Mutations in a nanobody directed at a YtzH-like protein

A tryptophan, set in a helix near a tyrosine, a histidine and several charged side chains, is the most distinctive residue of the site studied here on the YtzH-like protein of Salipaludibacillus. The binder is a nanobody, numbered sequentially along its chain. All structures and binding effects are computed, and however plausible, none has been measured.

Target sequence: MVSYQILEQLQSLVKQLKEKEEGTKDEINKIEGIIKSLKEEPLNENFSGTIQEIDAFIETAKESKETNELIKYHKLNLSRWTEELSLLIDGGGKVTFDYEQRKGREI

Starting nanobody: QVQLVETGGGLVQAGGSLRLSCATSGFLEGVLYAGWYRQAPGKERELVASIYSSGRTYYADSVKGRFTISRDNAKNTISLEMNSLKPDDTAVYYCNILGRSDQGYGNWGQGTQVTVSS

Backbone model:
Amino acid sequence: MVSYQILEQLQSLVKQLKEKEEGTKDEINKIEGIIKSLKEEPLNENFSGTIQEIDAFIETAKESKETNELIKYHKLNLSRWTEELSLLIDGGGKVTFDYEQRKGREI
Amino acid sequence: QVQLVETGGGLVQAGGSLRLSCATSGFLEGVLYAGWYRQAPGKERELVASIYSSGRTYYADSVKGRFTISRDNAKNTISLEMNSLKPDDTAVYYCNILGRSDQGYGNWGQGTQVTVSS
């Protein structure tokens, strides 16, 4: 079961990158640490999809010399991830009906 | 870096249909996310439709039931089928993808103009 607190921390960092359209190396490293921790958990397929997308973004950000331009390029993805994380947080760290609807899962 | 080319736009009367196509420079196999966006003059770019690696889709409320996003991994294309078009759908349409490595960053394409006359 995924910690509610770690999801809130992740969402806060993702939201900050979106709002500032910039990010520090420390912020990127914090997100990476959270993602690595979440990947060690058995996750629902749709929740792991959100985590895989953020993981891919972080991998690119760590290799990029133009981190702020990368963040600007992904602004709409950061916004979408913030919303997906809100649905997971509202469900107490479990996949909810609203999260499944957002990701297009059949009910 | 990913390269994206949008085609299929044009002038169409209200109630008409168009099919947009997005050609990508990389393989779509393994791409985590693709989306179609649009930007009307003086407005911010907005999400229209998404397709995820699972094949599941999401649509903005304004287009739900009228638009269909799809992907063809063999052709490396993302498509947007648009039916029952309205003047409010007039915009430049852009695609975008998210993947790993060279698919994790790129440039927005030039887009394709869709103009819907009343």

In the starting model, the binder's CDR3 lies against the target's helices, with Leu98 on target Glu53 and Trp81, and Arg100 paired with target Asp55 and Glu59. CDR2 reaches target Glu84 and the stretch around Lys103, while framework residues cover target Leu76. Each variant is built on, and compared with, the best design so far, called the working design.

Y52F+Y58A probably impairs binding severely. In CDR2, Tyr52 hydrogen-bonds to target Glu84 and Tyr58 rests on target Arg102. The mutations remove the hydroxyl of the first and the ring of the second. No reliable complex is obtained, and either loss could be responsible.

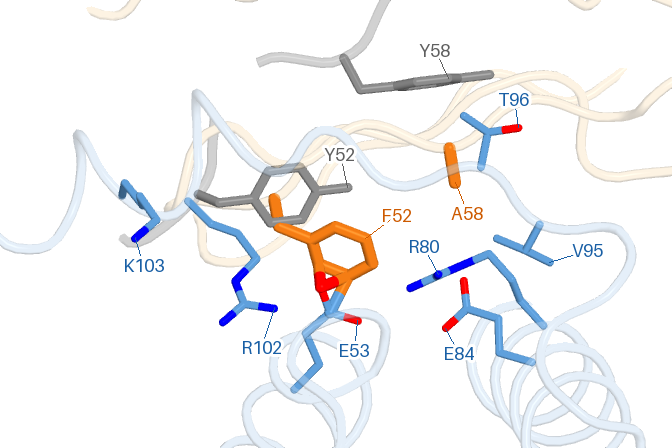
Y52F+Y58A near target Glu84, Arg102 and Lys103, with old side chains gray, new ones orange and target residues blue. In every panel, a dashed line is a polar contact in that particular model; the text goes by what most predictions agree on, which may be fewer bonds.

With L98F+S101G in CDR3, predicted affinity rises. Leu98 touches only target Glu53 and Trp81, whereas Phe98 also reaches Ala56, Phe57, His74 and Asn77. Position 101 grazes target Thr60 before and after. The binder shifts and gives up its contacts with target Arg102, Lys103 and the hydrogen bond from its Gly104 to target His74. A larger ring filling a partly aromatic pocket is the likely benefit, although the mutations are not tested separately. Both enter the working design.

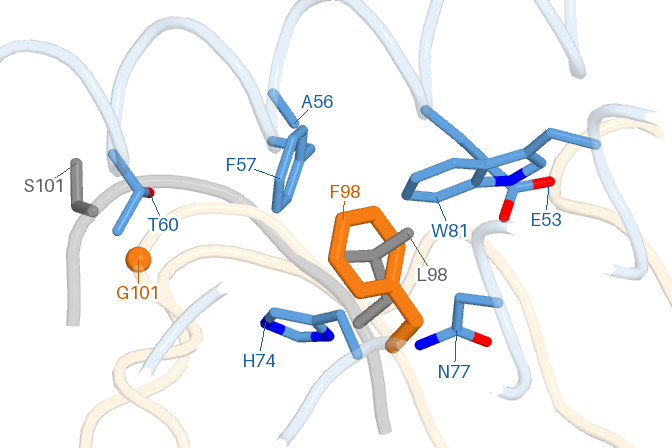
L98F+S101G with target Glu53, Ala56, Phe57, Thr60, His74 and Trp81.

The S54I+Y59V variant is predicted to bind far worse and is dropped. Ile54 gives CDR2 new contacts with target Glu45 and Asn46, while Val59 loses the tyrosine's faint touch on target Gln101 and Arg105. The pose shifts. A hydrophobic side chain may suit those polar neighbors poorly.

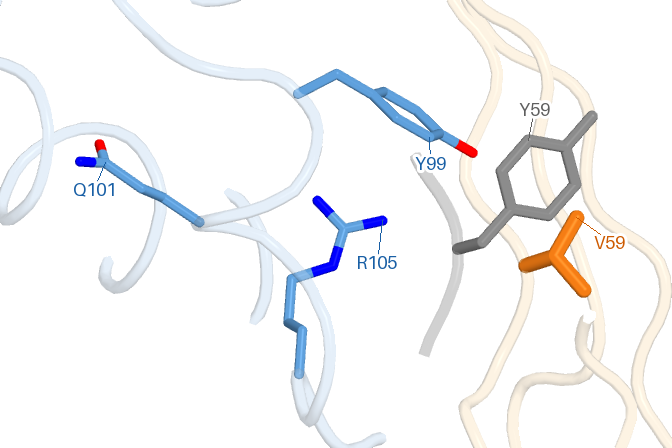
Y59V with target Tyr99, Gln101 and Arg105.

For Y33P+Y52I, the computed verdict is much worse. In the working design, Tyr33 of CDR1 lies on target Glu53 and Arg80, and Tyr52 bonds to target Glu84 and touches Phe97. Neither replacement offers a ring face or a hydroxyl, and proline also constrains the backbone. The variant has no dependable pose.

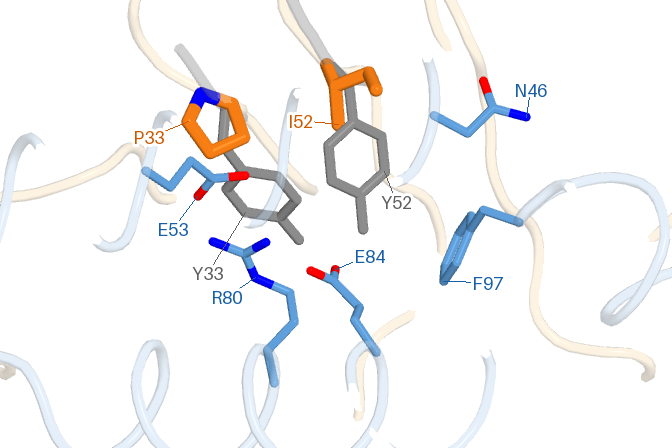
Y33P+Y52I laid onto the earlier pose, with target Glu53, Arg80, Glu84 and Phe97.

Introducing R100Q+D102Y brings a steep decline in predicted binding. Neutral glutamine cannot reproduce the salt bridges from Arg100 to target Asp55 and Glu59. Tyrosine replaces the small Asp102, which sits against target His74 and bonds to it through the backbone. Lost charge or added bulk could explain why no convincing complex forms.

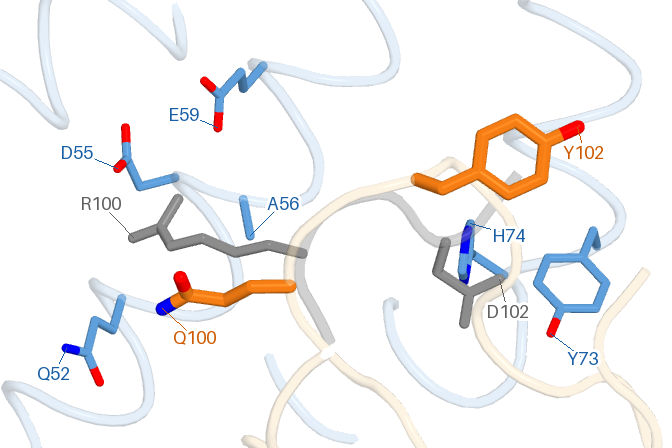
R100Q+D102Y laid onto the earlier pose, with target Asp55, Glu59 and His74.

The modelled effect of L32V+N107W on binding is strongly negative. In CDR1, Val32 trades the leucine's contact with target Gln52 for Ala56. In CDR3, Trp107 gains a backbone hydrogen bond to target Tyr73. However, the binder moves and its Phe98 leaves target Ala56 and Phe57, which may outweigh the new contacts.

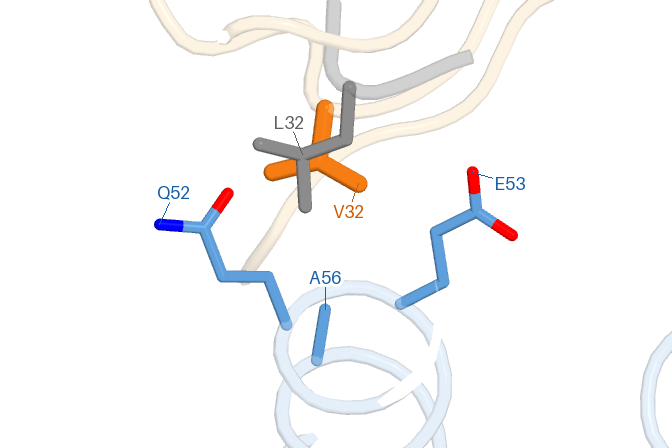
L32V with target Gln52, Glu53 and Ala56.

G101Y+G104Y probably weakens binding. Tyr104 packs against target Leu70 and Tyr73, which the glycine only brushes, but Tyr101 finds no steady partner. Although binder Gln103 gains hydrogen bonds to target Thr60 and His74, Arg100 loses both salt bridges, apparently a poor exchange.

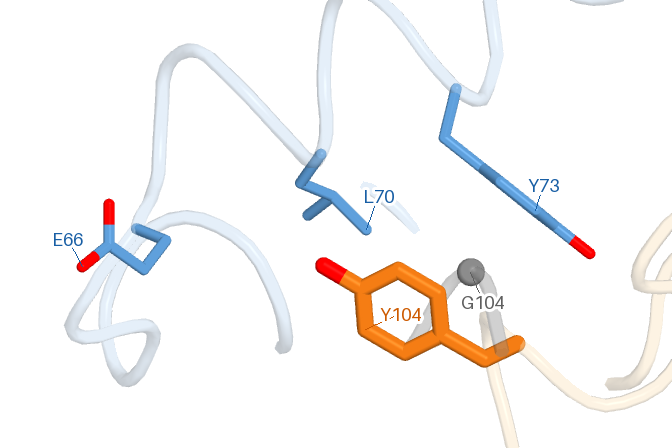
G104Y with target Glu66, Leu70 and Tyr73.

When the binder carries L32F+S53L+F98L, its predicted affinity falls sharply. Phe32 exchanges target Glu53 for Ala56, and Leu53 in CDR2 makes no lasting contact. Leu98 again touches only target Glu53 and Trp81, and the shifted binder's Trp108 leaves target Leu76. This agrees with a preference for phenylalanine at 98, without isolating it.

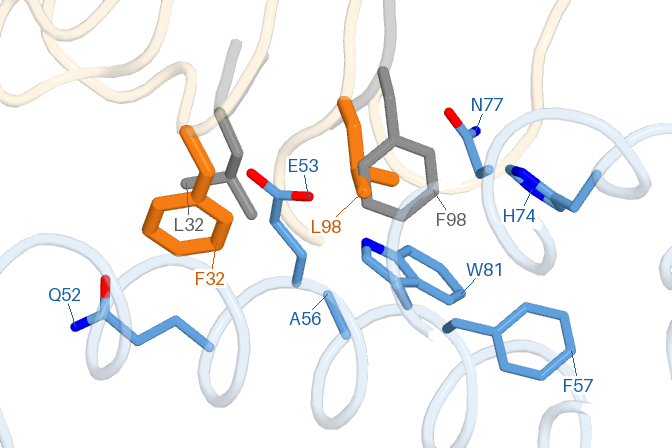
L32F+F98L with target Gln52, Glu53, Ala56, Phe57, His74 and Trp81.

The Y58G+F98Y+D102Y variant is expected to bind far worse and is set aside. Glycine removes a ring that now lies on target Phe97 and Gln101. Tyr98 adds a hydroxyl that the pocket may not accommodate, and Tyr102 again adds bulk where the binder meets target His74. With no trustworthy pose, the causes cannot be separated.

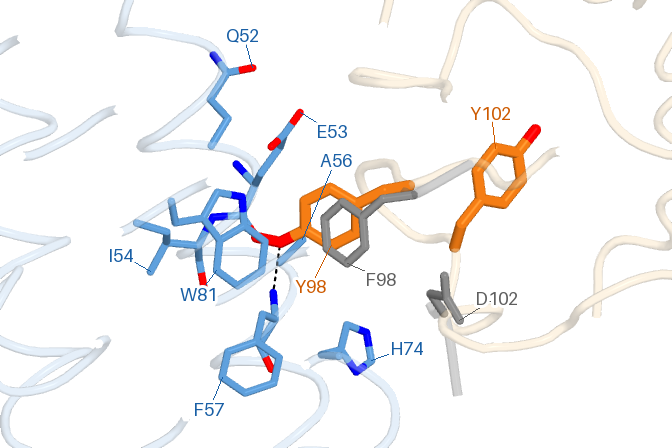
F98Y+D102Y with target Glu53, Ala56, Phe57, His74 and Trp81.

For R100G+G101K, the prediction is much worse. The positive charge moves one position along CDR3, from the residue that pairs with target Asp55 and Glu59 to one that only skims Thr60. No reliable complex emerges, suggesting that a nearby charge cannot stand in for Arg100.

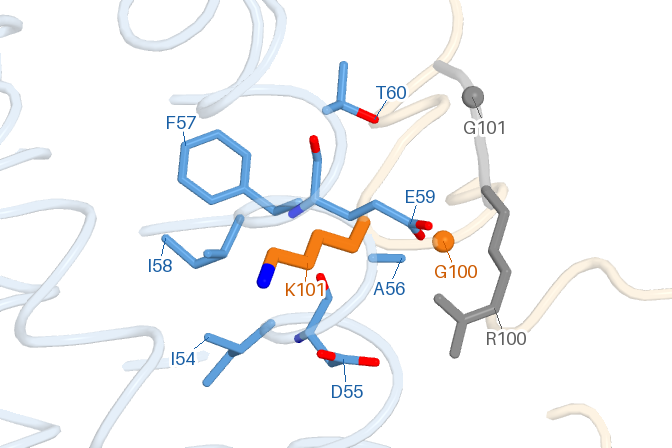
R100G+G101K laid onto the earlier pose, with target Asp55, Glu59 and Thr60.

Introducing T57P+G104K gives a large drop in computed binding. Thr57 of CDR2 and Gly104 of CDR3 make only marginal contacts, and their replacements make no steady ones. The pose shifts, taking binder Leu32 and Phe98 off target Glu53, and Trp108 off target Leu76. The harm appears indirect, perhaps through altered loop shape.

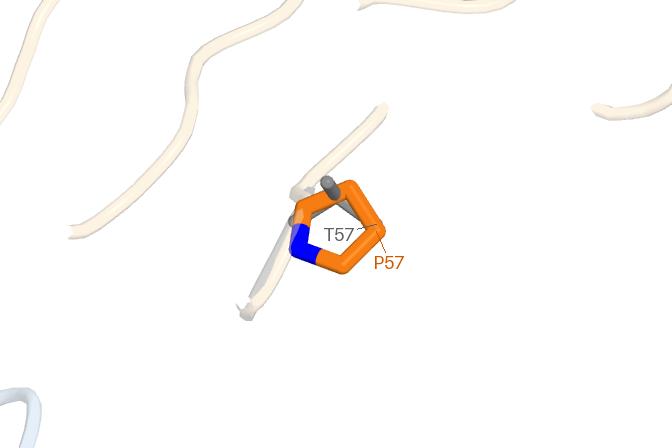
T57P, with the old binder laid onto the new pose and no target residue close enough to draw.

The predicted effect of S54I+Y58L+N107M is strongly negative. Ile54 hardly reaches target Glu45, and Met107, like the asparagine, only grazes target Tyr73. Leu58 touches target Gly104 instead of Phe97 and Gln101. The missing ring may matter, but these small changes do not explain so large a decline.

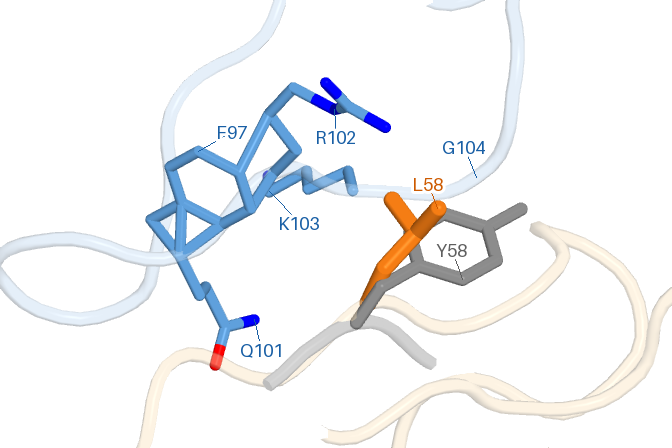
Y58L with target Phe97, Gln101, Arg102 and Gly104.

G101D+D102R probably impairs binding greatly. Asp101 forms a salt bridge with target Lys65, while Arg102 loses the aspartate's hold on target His74. The binder adopts a different pose altogether, so the new ion pair does not simply add to the existing interface.

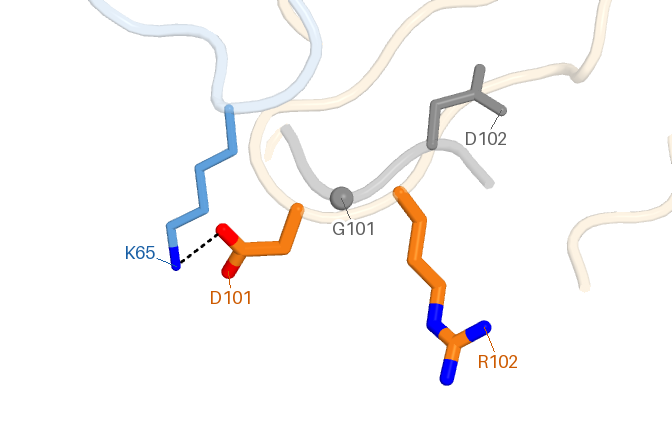
G101D+D102R with target Lys65, the old binder laid onto the new pose.

With Y33N+R100K+G104E, modelled affinity falls. Asn33 still meets target Glu53 and Arg80, and Glu104 has no steady partner. Lys100 keeps the charge but forms neither salt bridge, suggesting that arginine's longer reach and broad guanidinium group matter. In the shifted pose, binder Arg56 pairs with target Glu84, but Trp108 leaves target Leu76.

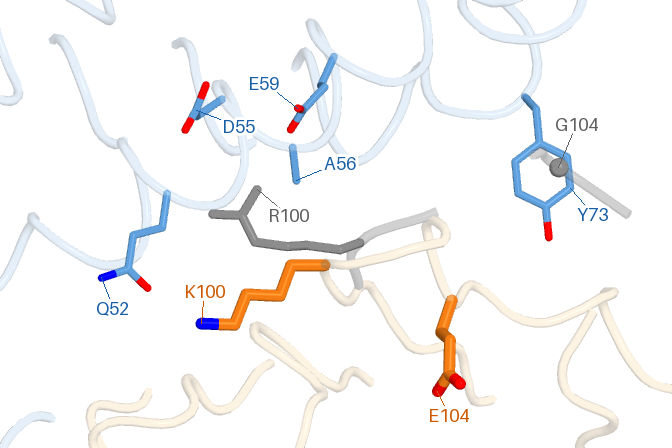
R100K+G104E with target Asp55, Ala56, Glu59 and Tyr73.

The Y33N+G101S variant is predicted to bind far worse and is discarded. Here Asn33 keeps target Glu53 but loses Arg80, and Ser101 only brushes target Glu59 and Thr60. The binder shifts and gains hydrogen bonds from CDR2, which seem not to make up for losing the ring at 33 or the flexible glycine at 101.

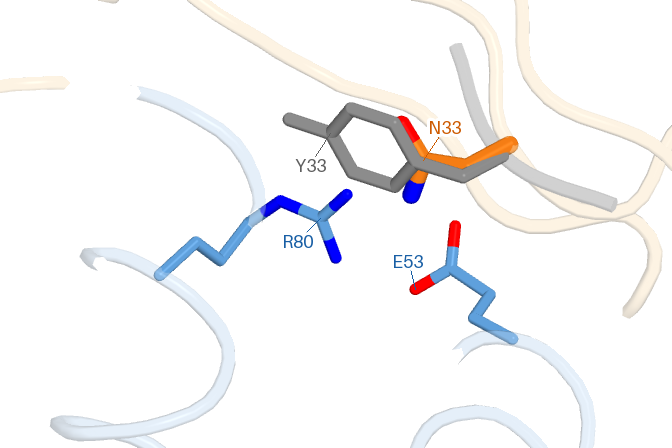
Y33N with target Glu53 and Arg80.

For Y33F+G104A+Y105R, the computed verdict is better. Phe33 keeps a ring on target Arg80 while releasing Glu53. With a shift in pose, the small Ala104 packs on target Thr60 and bonds through its backbone to His74. Tyr105 has no steady contact, whereas Arg105 lies on target Thr60 and forms a salt bridge with Glu63. A second arginine plausibly suits this acidic helix, though credit cannot be divided. All three mutations join the working design.

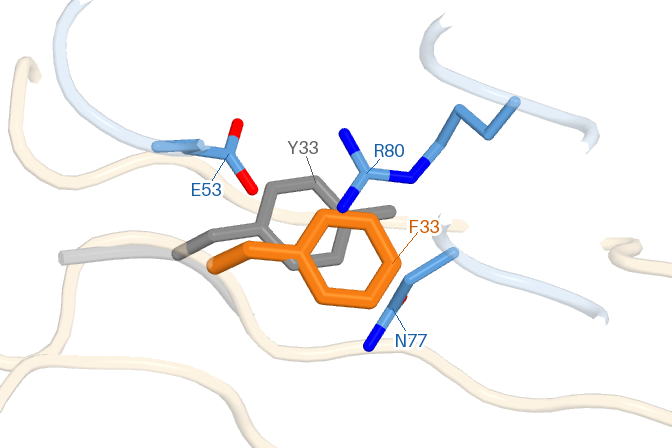
Y33F with target Glu53, Asn77 and Arg80.

Introducing R100N+G106Y produces a steep decline in predicted binding. Asn100 loses the salt bridges to target Asp55 and Glu59 and barely reaches Tyr73 and His74. Position 106, formerly a glycine near target Tyr73, now packs on target Arg80. The pose is entirely different, consistent with Arg100 helping to anchor CDR3.

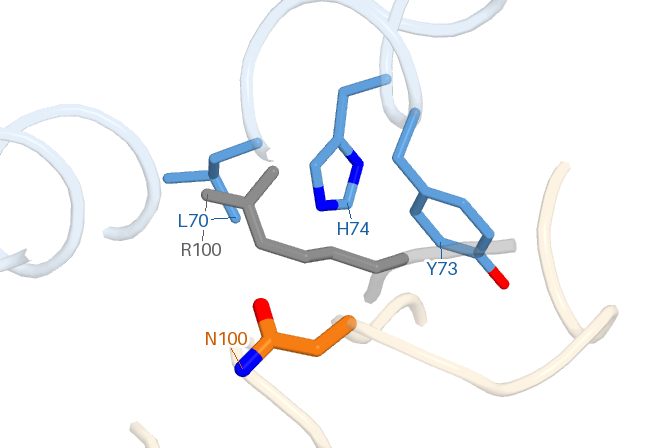
R100N with target Leu70, Tyr73 and His74, the old binder laid onto the new pose.

The expected effect of Y58L+R100L+G106K is strongly negative. Leucines replace both Tyr58, now back on target Arg102, and the salt-bridging Arg100, while a long lysine replaces Gly106. A hydrocarbon side chain cannot pair with the target's carboxylates, which may partly explain the absence of a credible pose.

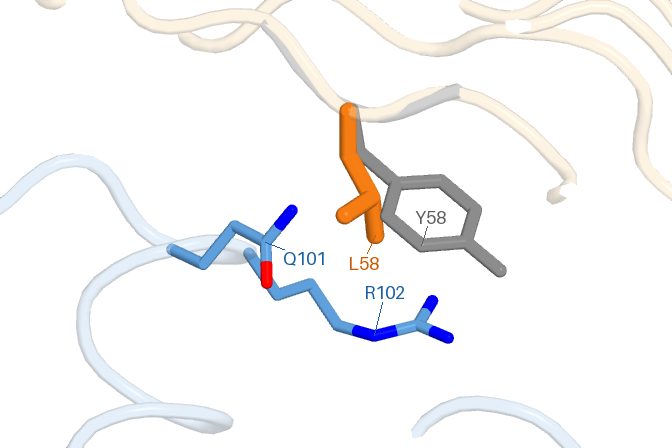
Y58L laid onto the earlier pose, with target Gln101 and Arg102.

F33Y+Y58L+R105P probably impairs binding severely. Tyr33 regains target Glu53, but Leu58 leaves target Arg102 and scarcely touches Glu100. Pro105 makes a backbone hydrogen bond to target Tyr73 in place of the arginine's contacts with Thr60 and Glu63. The pose shifts and binder Ala104 loses both its contacts, so much of the recently formed CDR3 interface is undone.

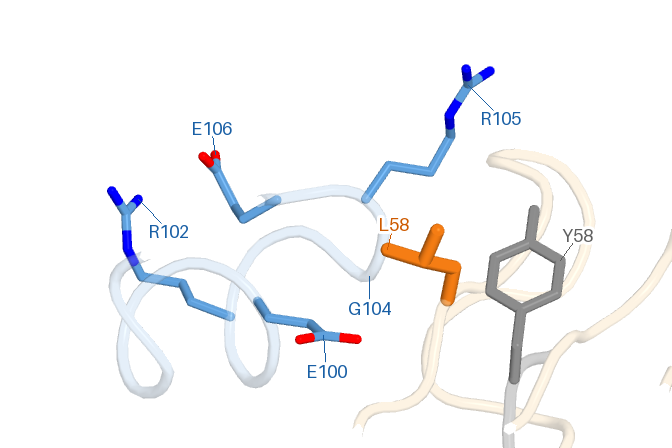
Y58L with target Glu100, Arg102 and Gly104.

The best design overall carries Y33F+L98F+S101G+G104A+Y105R. It is predicted to bind far better than the starting nanobody, and its interface is modelled with confidence.

Final nanobody: QVQLVETGGGLVQAGGSLRLSCATSGFLEGVLFAGWYRQAPGKERELVASIYSSGRTYYADSVKGRFTISRDNAKNTISLEMNSLKPDDTAVYYCNIFGRGDQARGNWGQGTQVTVSS

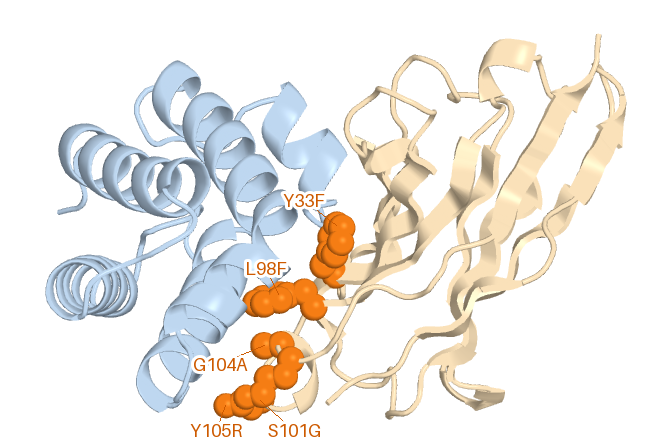
The final complex, with the target pale blue, the binder pale orange and side chains that differ from the start as orange spheres.

The predictions favor a binder whose CDR3 combines aromatic packing with well-placed positive charge. Phenylalanine at 98 fills the pocket around target Ala56, Phe57, His74 and Trp81. Arginines at 100 and 105 meet the acidic row of target Asp55, Glu59 and Glu63. Small residues, glycine at 101 and alanine at 104, let the loop lie close to target Thr60 and His74.

Around this core, the models favor an aromatic ring at binder position 33 for target Arg80, tyrosine at 52 for target Glu84, and tyrosine at 58 for target Arg102. Binder Tyr37, Arg45 and Trp108 cover target Leu76, and Asn96 bonds to target Tyr73. The changes to avoid are replacing Arg100, even with lysine, removing the rings at 33 or 58, putting bulky or charged residues at 101 or 104, enlarging 102 or 106, and introducing proline into the loops. Because all were tested in combination, these preferences remain inferences.